Scientist: The target is a DUF86 domain-containing protein: MQRDRAYMLDIIEAAKLAVSYIENKRKEDFLNDIQCQDAVIRRLEIIGEAARRITDETMTAFPSLPWREMIGIRNIMIHEYNDVDLDIVFKTVQKDLPSLIKSLEEILK

The starting nanobody, numbered sequentially along its chain, is: EVQLVESGGGLVQTGDSLRLSCAASGSTDDILAMAWFRQAPGKQRELVARVTDSGRIYYADFAKVRFTISRDTAKQTVYLQMSSLRPEDTAVYYCAVIKSMRYYWGQGTQVTVSS

The predicted pose of the binder on its target:
């Protein structure tokens, strides 16, 4: 339980950083900024890594969280071997991470 | 909730063409991409092609020459034009969309290519 709290905090931190990296960017700016791309992709990978370490007990206790989606986040970003879909990366951070952050923060109050 | 309905599958001969359609309905806001996958008996499901909401297209290597994906944004419909079909293209073809960090799947449509 305490380890799972630490993993959930890791997810929140990674998600907040990914959001902050793009919050003032147009998609075109992101597509031309390799450093930002690498930083965002690494934060999404951390979310998946931390989610994979969370116990089934915790996932069962909070079934409304998108556990499976976090664990598999890399699967929606990749076309094939090492080929990242940057449109999906940008939109995932923009559209999906803010609500994930809010949900996790509510649980960890 | 998003709902996906595929159509256009069937039995065809080697060398034929088919056009698959998939209409998305229900909660279609924030669909990030629409895609086609296929699964042959005893095989893993594999991506055929994907088109993002901005129009960027990806094809699997086996599909690059013979298949074309397109999207009608007004109808929230994705198409797969398959040409020069071969027996190894025999599979259940699934429509998929990416929404809310996951794939949503249609029921699939069977494509069978005979000699």
């Amino acid at each position: 339980m305490q380890r799972d709290r630490a993993y959930m905090l890791d997810i929140i931190e990674a998600a907040k950083l990914a959001v902050s990296y793009i919050e003032n960017k147009r998609k075109e700016d992101f597509l031309n900024d390799i450093q930002c791309q690498d930083a965002v992709i690494r934060r999404l990978e951390i979310i998946g890594e931390a989610a994979r370490r969370i116990t089934d007990e915790t996932m069962t206790a909070f079934p409304s969280l998108p556990w499976r989606e976090m664990i598999g986040i890399r699967n929606i970003m990749i076309h094939e071997y090492n080929d990242v879909d940057l449109d999906i990366v940008f939109k995932t951070v923009q559209k999906d991470l803010p609500s994930l952050i809010k949900s996790l923060e509510e649980i960890l109050k | 909730e998003v709902q996906l309905v595929e159509s256009g599958g069937g039995l065809v001969q080697t060398g034929d063409s088919l056009r698959l359609s998939c209409a998305a309905s229900g909660s279609t806001d924030d669909i990030l991409a629409m895609a086609w996958f296929r699964q042959a008996p005893g095989k893993q499901r594999e991506l055929v092609a994907r088109v993002t909401d901005s129009g960027r297209i990806y094809y699997a290597d086996f599909a690059k020459v013979r298949f074309t994906i397109s999207r009608d944004t007004a109808k929230q419909t994705v198409y797969l034009q398959m040409s020069s079909l071969r027996p190894e293209d025999t599979a259940v073809y699934y429509c998929a969309v990416i929404k809310s960090m996951r794939y949503y799947w249609g029921q699939g449509t069977q494509v069978t290519v005979s000699s």

All structures and binding effects here are computed from modelled interfaces, not measured.

The first round is L32D in the binder's CDR1. What happens?

Colleague: It is predicted to weaken binding. The leucine rests against the target's K91, and with aspartate the complex can't be modelled reliably. An acid beside a lysine looks attractive, but lysine also has a long hydrocarbon stem, which a short, charged side chain probably covers poorly.

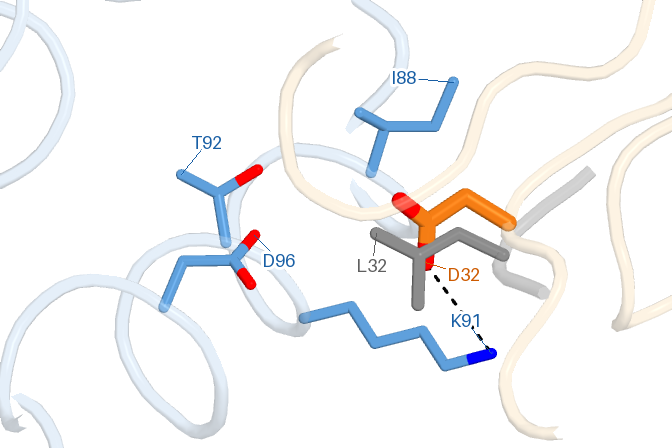
L32D near target I88, K91, T92 and D96, with the old side chain in gray, the new one in orange and the target's residues in blue. Throughout, dashed lines are the polar contacts of just the one model drawn; the text counts only contacts that most of the models share.

Scientist: What about Y58R, in CDR2?

Colleague: That scores below the baseline, which is still the starting design. The tyrosine lies against the target's H79, whereas the arginine variant has no dependable pose. Trading a rigid ring for a flexible, charged chain may cost that packing.

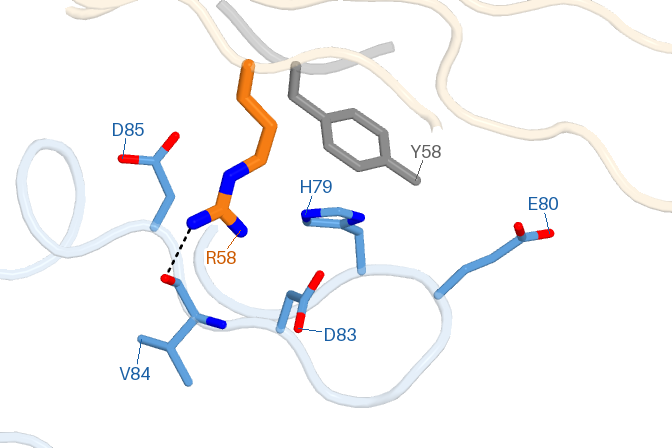
Y58R beside target H79, E80 and D83 to D85.

Scientist: How does S54N/Y58H/Y59D/S100L do?

Colleague: Computed binding goes down. In the baseline, binder S54 hydrogen bonds to target K27 and D87, and Y58 meets target H79. Binder Y59 has no steady partner, and S100, in CDR3, only grazes the target. The variant's placement is uncertain, and no single change can be blamed.

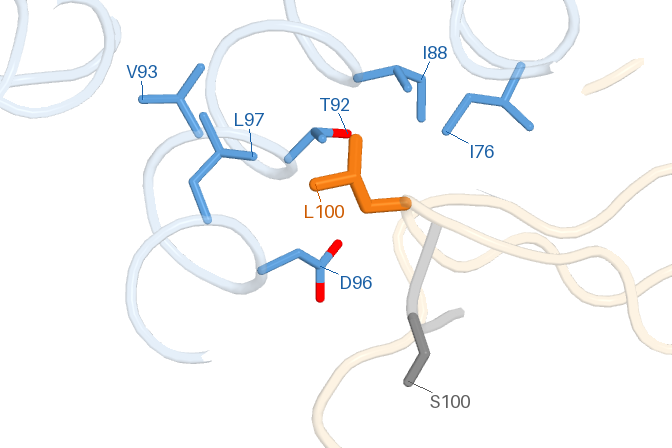
S100L, overlaid on the earlier design's pose, near target I76, T92, D96 and L97.

Scientist: And R50G/D53E/S54G/S100T?

Colleague: This is predicted to weaken binding, and no clear pose emerges. The binder's R50, in CDR2, forms a salt bridge with target D85 and hydrogen bonds to H79 and the backbone of I76. Glycines at 50 and 54 remove those side-chain bonds along with the serine's. That seems a likelier cause than the conservative swaps at 53 and 100, which hardly reach the target, but the changes aren't separated.

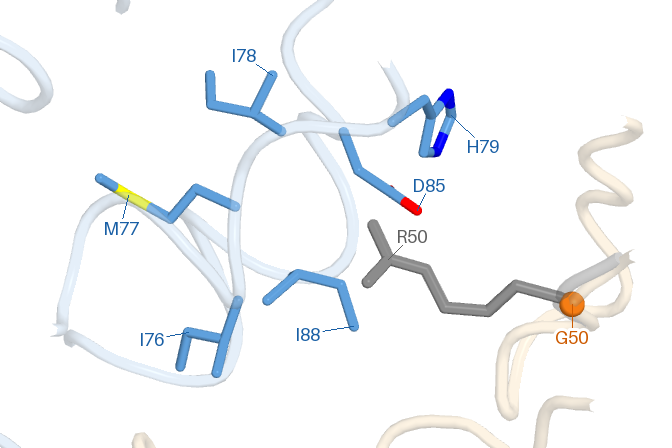
R50G, overlaid on the earlier design's pose, with target I76, I78, H79 and D85.

Scientist: What does Y59G do alone?

Colleague: It scores about level with the baseline, which stays in place. Neither residue at this CDR2 position makes steady contact with the target, so losing the ring plausibly matters little. Elsewhere, binder R102 no longer sits close to the like-charged target R68, with no evident benefit.

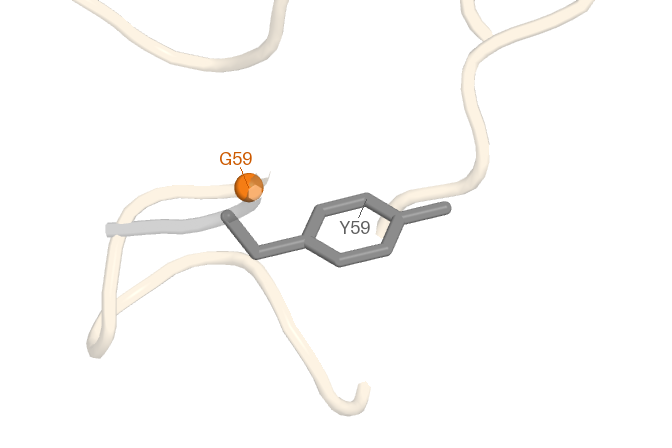
Y59G, with no target residue close enough to be drawn.

Scientist: Next is S54Y/Y58K/I98F/M101H.

Colleague: Computed binding goes down. Besides the two CDR2 contacts, this alters two in CDR3, where I98 touches target I76 and M101 fits among target P66, E69, T92 and D96. Rigid rings may not fit where those aliphatic chains do, though the modelled complex is too uncertain to tell.

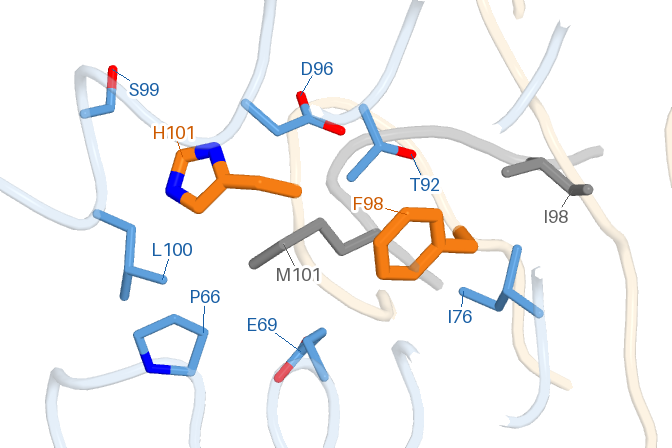
M101H and I98F near target P66, E69, I76, T92 and D96.

Scientist: What about R50Y/T52S/I57V/Y103W?

Colleague: That is predicted to strengthen binding greatly, and it becomes the baseline. The binder shifts on the target. Y50 gives up the arginine's polar contacts to pack against target V84 and I88 and hydrogen bond to D87. In CDR3, W103 keeps the tyrosine's contact with target I76, adds a hydrogen bond to its backbone, and reaches I78 and I88. Binder F37, in the framework, now meets I78 too, and binder D53 gains a salt bridge to target K95.

Scientist: Is anything given up?

Colleague: Binder T52 bonded to target D87 and packed on it and I88, while the smaller serine only brushes the surface. Binder S54 loses both hydrogen bonds, and R56 leaves target D87 to sit near the like-charged K27. Position 57 has no steady contact either way. I infer that covering the hydrophobic patch outweighs these losses, but the four changes share the credit.

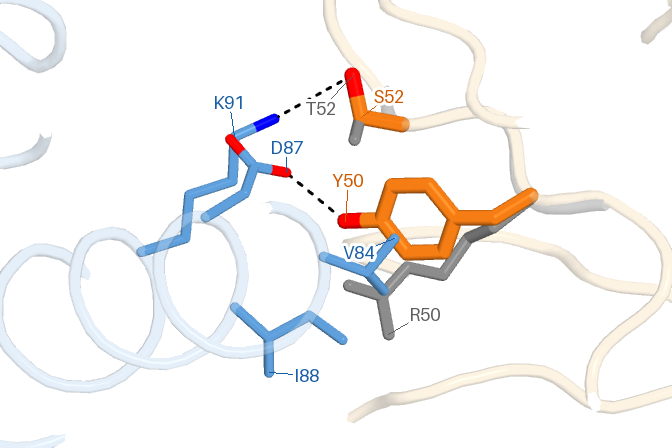
R50Y and T52S, with the old binder overlaid on the new pose, beside target V84, D87, I88 and K91.

Scientist: From there, how does L32A/Y58F/I98L/S100N fare?

Colleague: It scores far below the new baseline. In that pose, binder L32 lies on target K91 and K95, Y58 on D83 and V84, and I98 on I76 and I88. Alanine shortens the first, phenylalanine removes a hydroxyl from the second, and leucine reshapes the third, while position 100 has little contact to lose. Lost packing may add up, but there is no trustworthy pose to check.

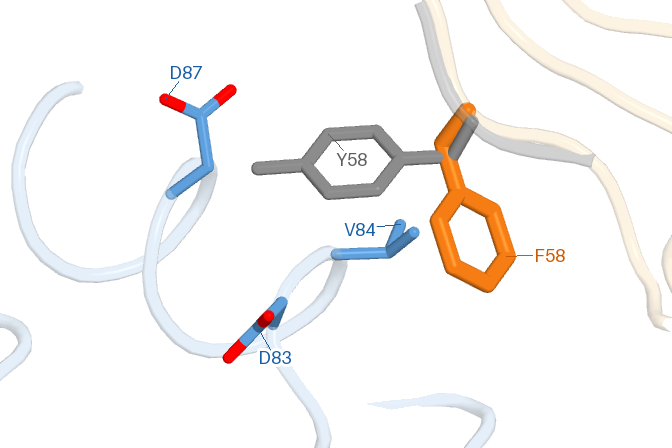
Y58F, overlaid on the earlier design's pose, with target D83, V84 and D87.

Scientist: And L32Y/S52D/D53P/S100R?

Colleague: Computed binding drops sharply, and the binder's position becomes unclear. Proline removes the acid that pairs with target K91 and K95, and it constrains the CDR2 backbone. Aspartate at 52 could also put a negative charge near target D87. Either might hurt, but this round can't separate them from the larger side chains at 32 and 100.

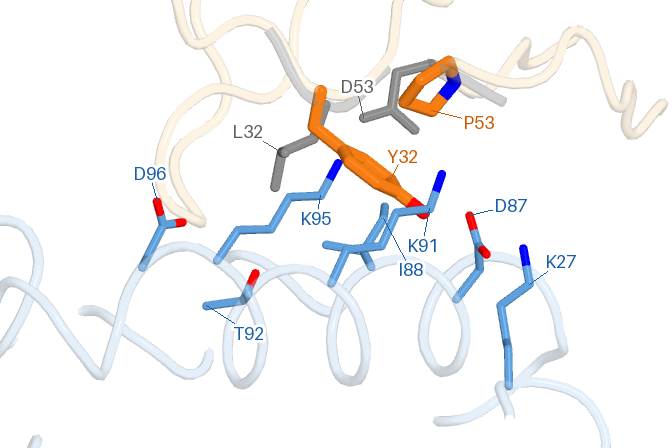
L32Y and D53P, overlaid on the earlier design's pose, near target D87, K91, K95 and D96.

Scientist: What if arginine comes back, with Y50R?

Colleague: That is predicted to weaken binding severely, leaving no convincing pose. Arginine had several partners in the starting design, but it apparently can't replace a ring that covers target V84 and I88 while bonding to D87. So tyrosine matters alongside the three changes it arrived with, though that doesn't show it would have helped alone.

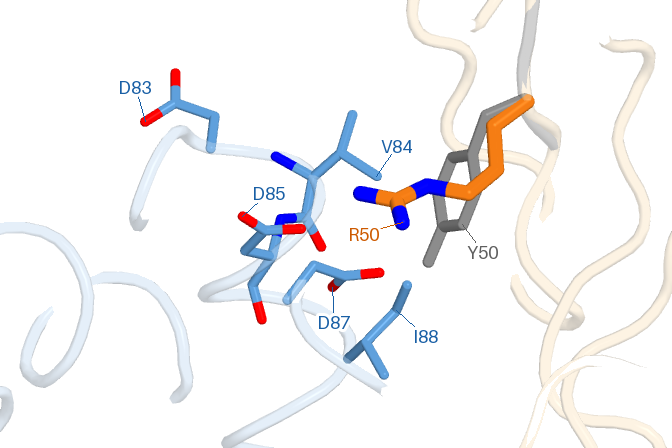
Y50R, overlaid on the earlier design's pose, with target V84, D85, D87 and I88.

Scientist: What about L32Y by itself?

Colleague: It scores above the baseline and is carried forward. Tyrosine keeps the leucine's packing on target K91 and K95 and extends to D96, forming a hydrogen bond. Binder M101 picks up contact with target T92, while binder D53 loses its salt bridge to K95. A ring with a polar tip seems to suit lysine stems next to an acid. It also suggests that the earlier combination containing L32Y suffered from the accompanying changes.

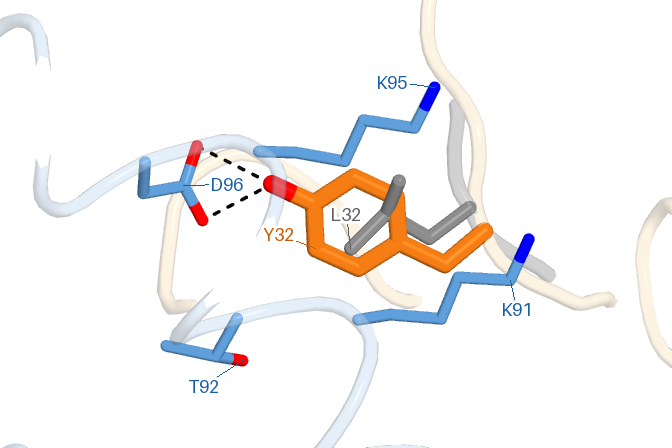
L32Y beside target K91, T92, K95 and D96.

Scientist: And Y32H at the same position?

Colleague: Computed binding goes up, making this the baseline. Histidine packs against the same target residues, K91, K95 and D96, and keeps the hydrogen bond to D96. Binder L47 gains framework contact with target I78, and the backbone of binder S100 bonds to D96, while M101 loses touch with target T92. The smaller ring may let the binder settle closer, since the contacts at 32 don't themselves explain the gain.

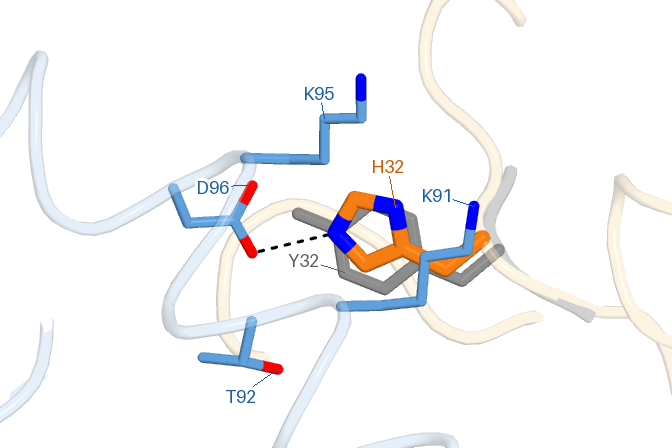
Y32H beside target K91, T92, K95 and D96.

Scientist: How does a larger ring do, with Y50W?

Colleague: It scores far below the baseline. Tryptophan still covers target V84 and I88 and reaches I78 and D85, but it loses the tyrosine's packing and hydrogen bond with D87. Binder S52 takes over those contacts, and binder A33 meets I88. However, binder Y58 leaves target D83, and the backbones of S100 and M101 both lose their bonds to target D96. The extra bulk seems to disturb the fit as far away as CDR3.

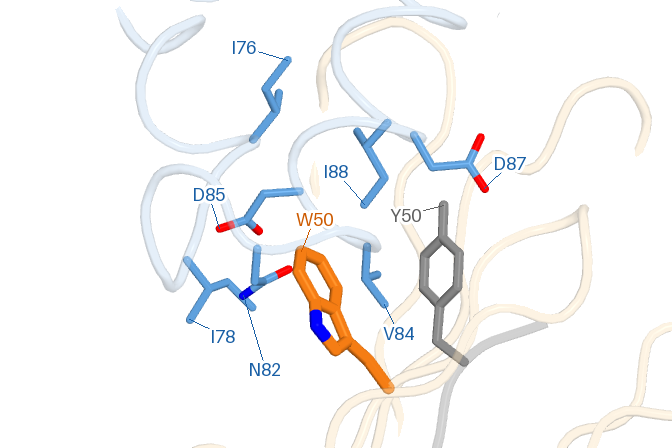
Y50W among target I78, V84, D85, D87 and I88.

Scientist: What about Y50F/R56E/Y58H/I98L?

Colleague: The prediction is much weaker binding. F50 retains target V84 and I88 but has no hydroxyl to bond to D87. H58 keeps V84 and loses D83. E56 gains a salt bridge to target K27, yet sits near the like-charged D87, and L98 has the same partners as the isoleucine. Binder M101 regains target T92, while S100 loses its backbone bond to D96. The missing bond from position 50 to D87 echoes the tryptophan result, but it isn't isolated here.

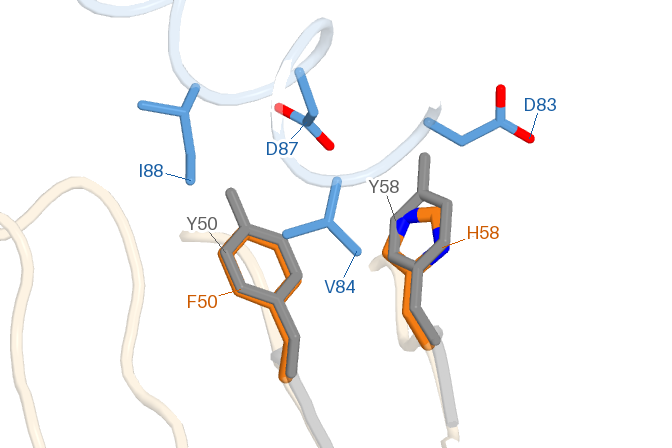
Y50F and Y58H with target D83, V84, D87 and I88.

Scientist: In CDR3, what does M101Y do?

Colleague: Computed binding falls steeply. In the baseline, the methionine nestles among target P66, E69, I73, D96 and L100, with its backbone bonded to D96. The tyrosine variant can't be placed with confidence. A broad, stiff ring probably fits poorly into a space that a slender chain can follow.

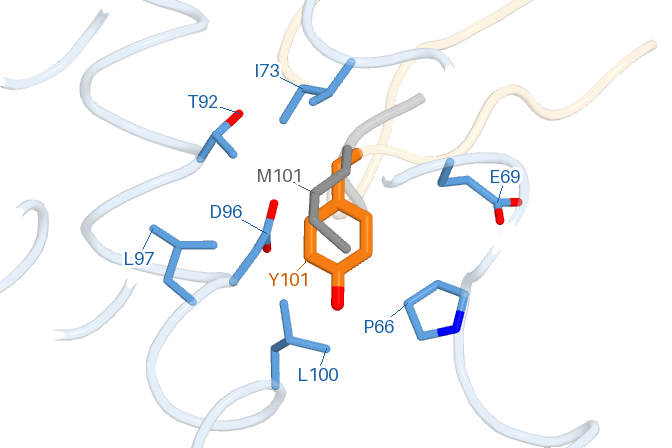
M101Y among target P66, E69, I73, D96 and L100.

Scientist: And M101Q, which is closer in shape?

Colleague: It also scores far below the baseline, with no reliable pose. Glutamine is flexible and similar in length, but its amide is costly to bury against target I73 and L100. Taken with the tyrosine result, this suggests the site needs both a slim shape and a nonpolar side chain.

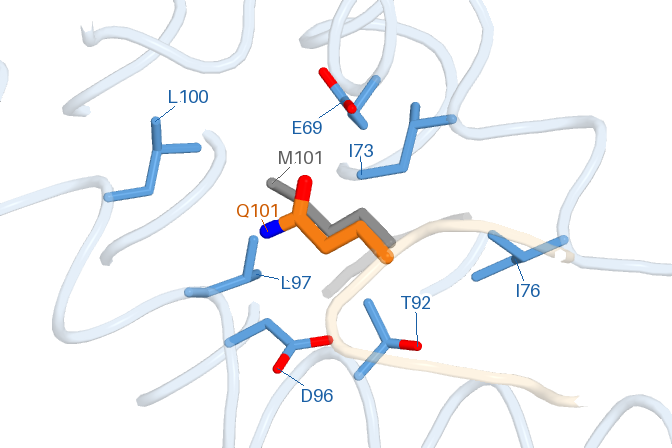
M101Q, overlaid on the earlier design's pose, near target E69, I73, D96 and L100.

Scientist: How about Y58L/M101L/R102Y/W103I?

Colleague: That is predicted to weaken binding greatly, and the pose is unresolved. Binder R102 forms a salt bridge with target E69, which tyrosine can't replace. Isoleucine lacks both the breadth of W103 and the ring NH that can bond to the backbone of target I76. The leucines remove the ring at 58 and put a branched chain at 101. Any of these could contribute.

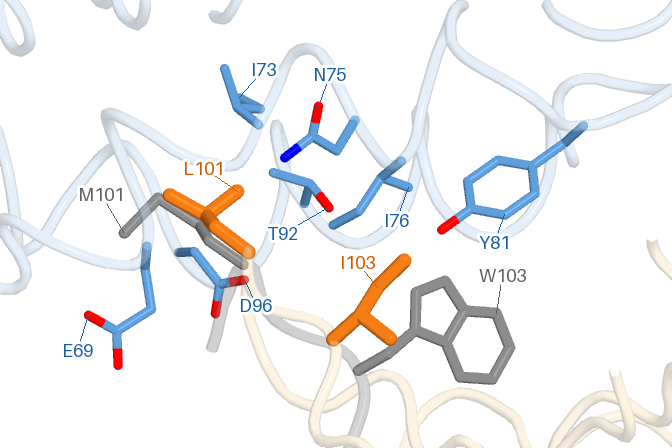
M101L and W103I near target E69, I73, I76 and D96.

Scientist: Which design is best overall?

Colleague: The one carrying L32H/R50Y/T52S/I57V/Y103W. It scores far above the start, and its interface is predicted with confidence: EVQLVESGGGLVQTGDSLRLSCAASGSTDDIHAMAWFRQAPGKQRELVAYVSDSGRVYYADFAKVRFTISRDTAKQTVYLQMSSLRPEDTAVYYCAVIKSMRWYWGQGTQVTVSS

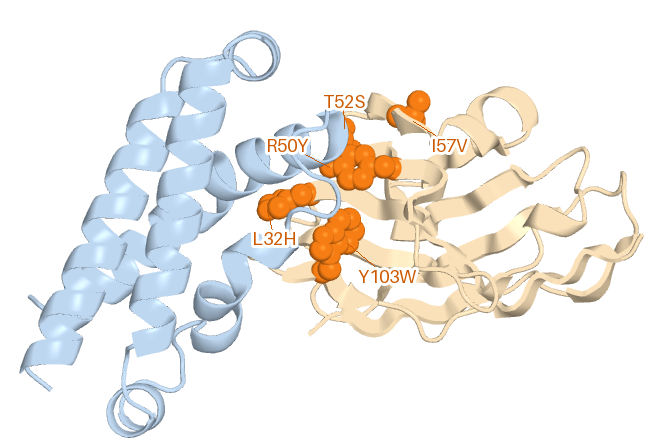
The whole final complex, with the target in pale blue, the binder in pale orange and the side chains that differ from the start as orange spheres.

Scientist: So what does this target want from a binder?

Colleague: The predictions favor covering its hydrophobic patch of I76, I78, V84 and I88 with side chains that also make well-placed hydrogen bonds. On the binder, that means tyrosine at 50, bonding to target D87, and tryptophan at 103, bonding to the backbone of I76. Binder F37, L47, Y58 and I98 pack around them.

At 32, they favor a ring that lies along target K91 and K95 and bonds to D96, with histidine ahead of tyrosine. At 101, they favor slim, nonpolar methionine, with the CDR3 backbone also bonding to D96. Binder D53 and R102 pair with target K91 and E69, although their value, like that of W103, isn't tested singly.

They disfavor aspartate at 32, arginine at 58 in the starting pose, arginine or tryptophan at 50 in the shifted pose, and a bulky or polar residue at 101. Changing several contact positions at once usually lowers computed binding too, so an added contact is worth judging by what it displaces.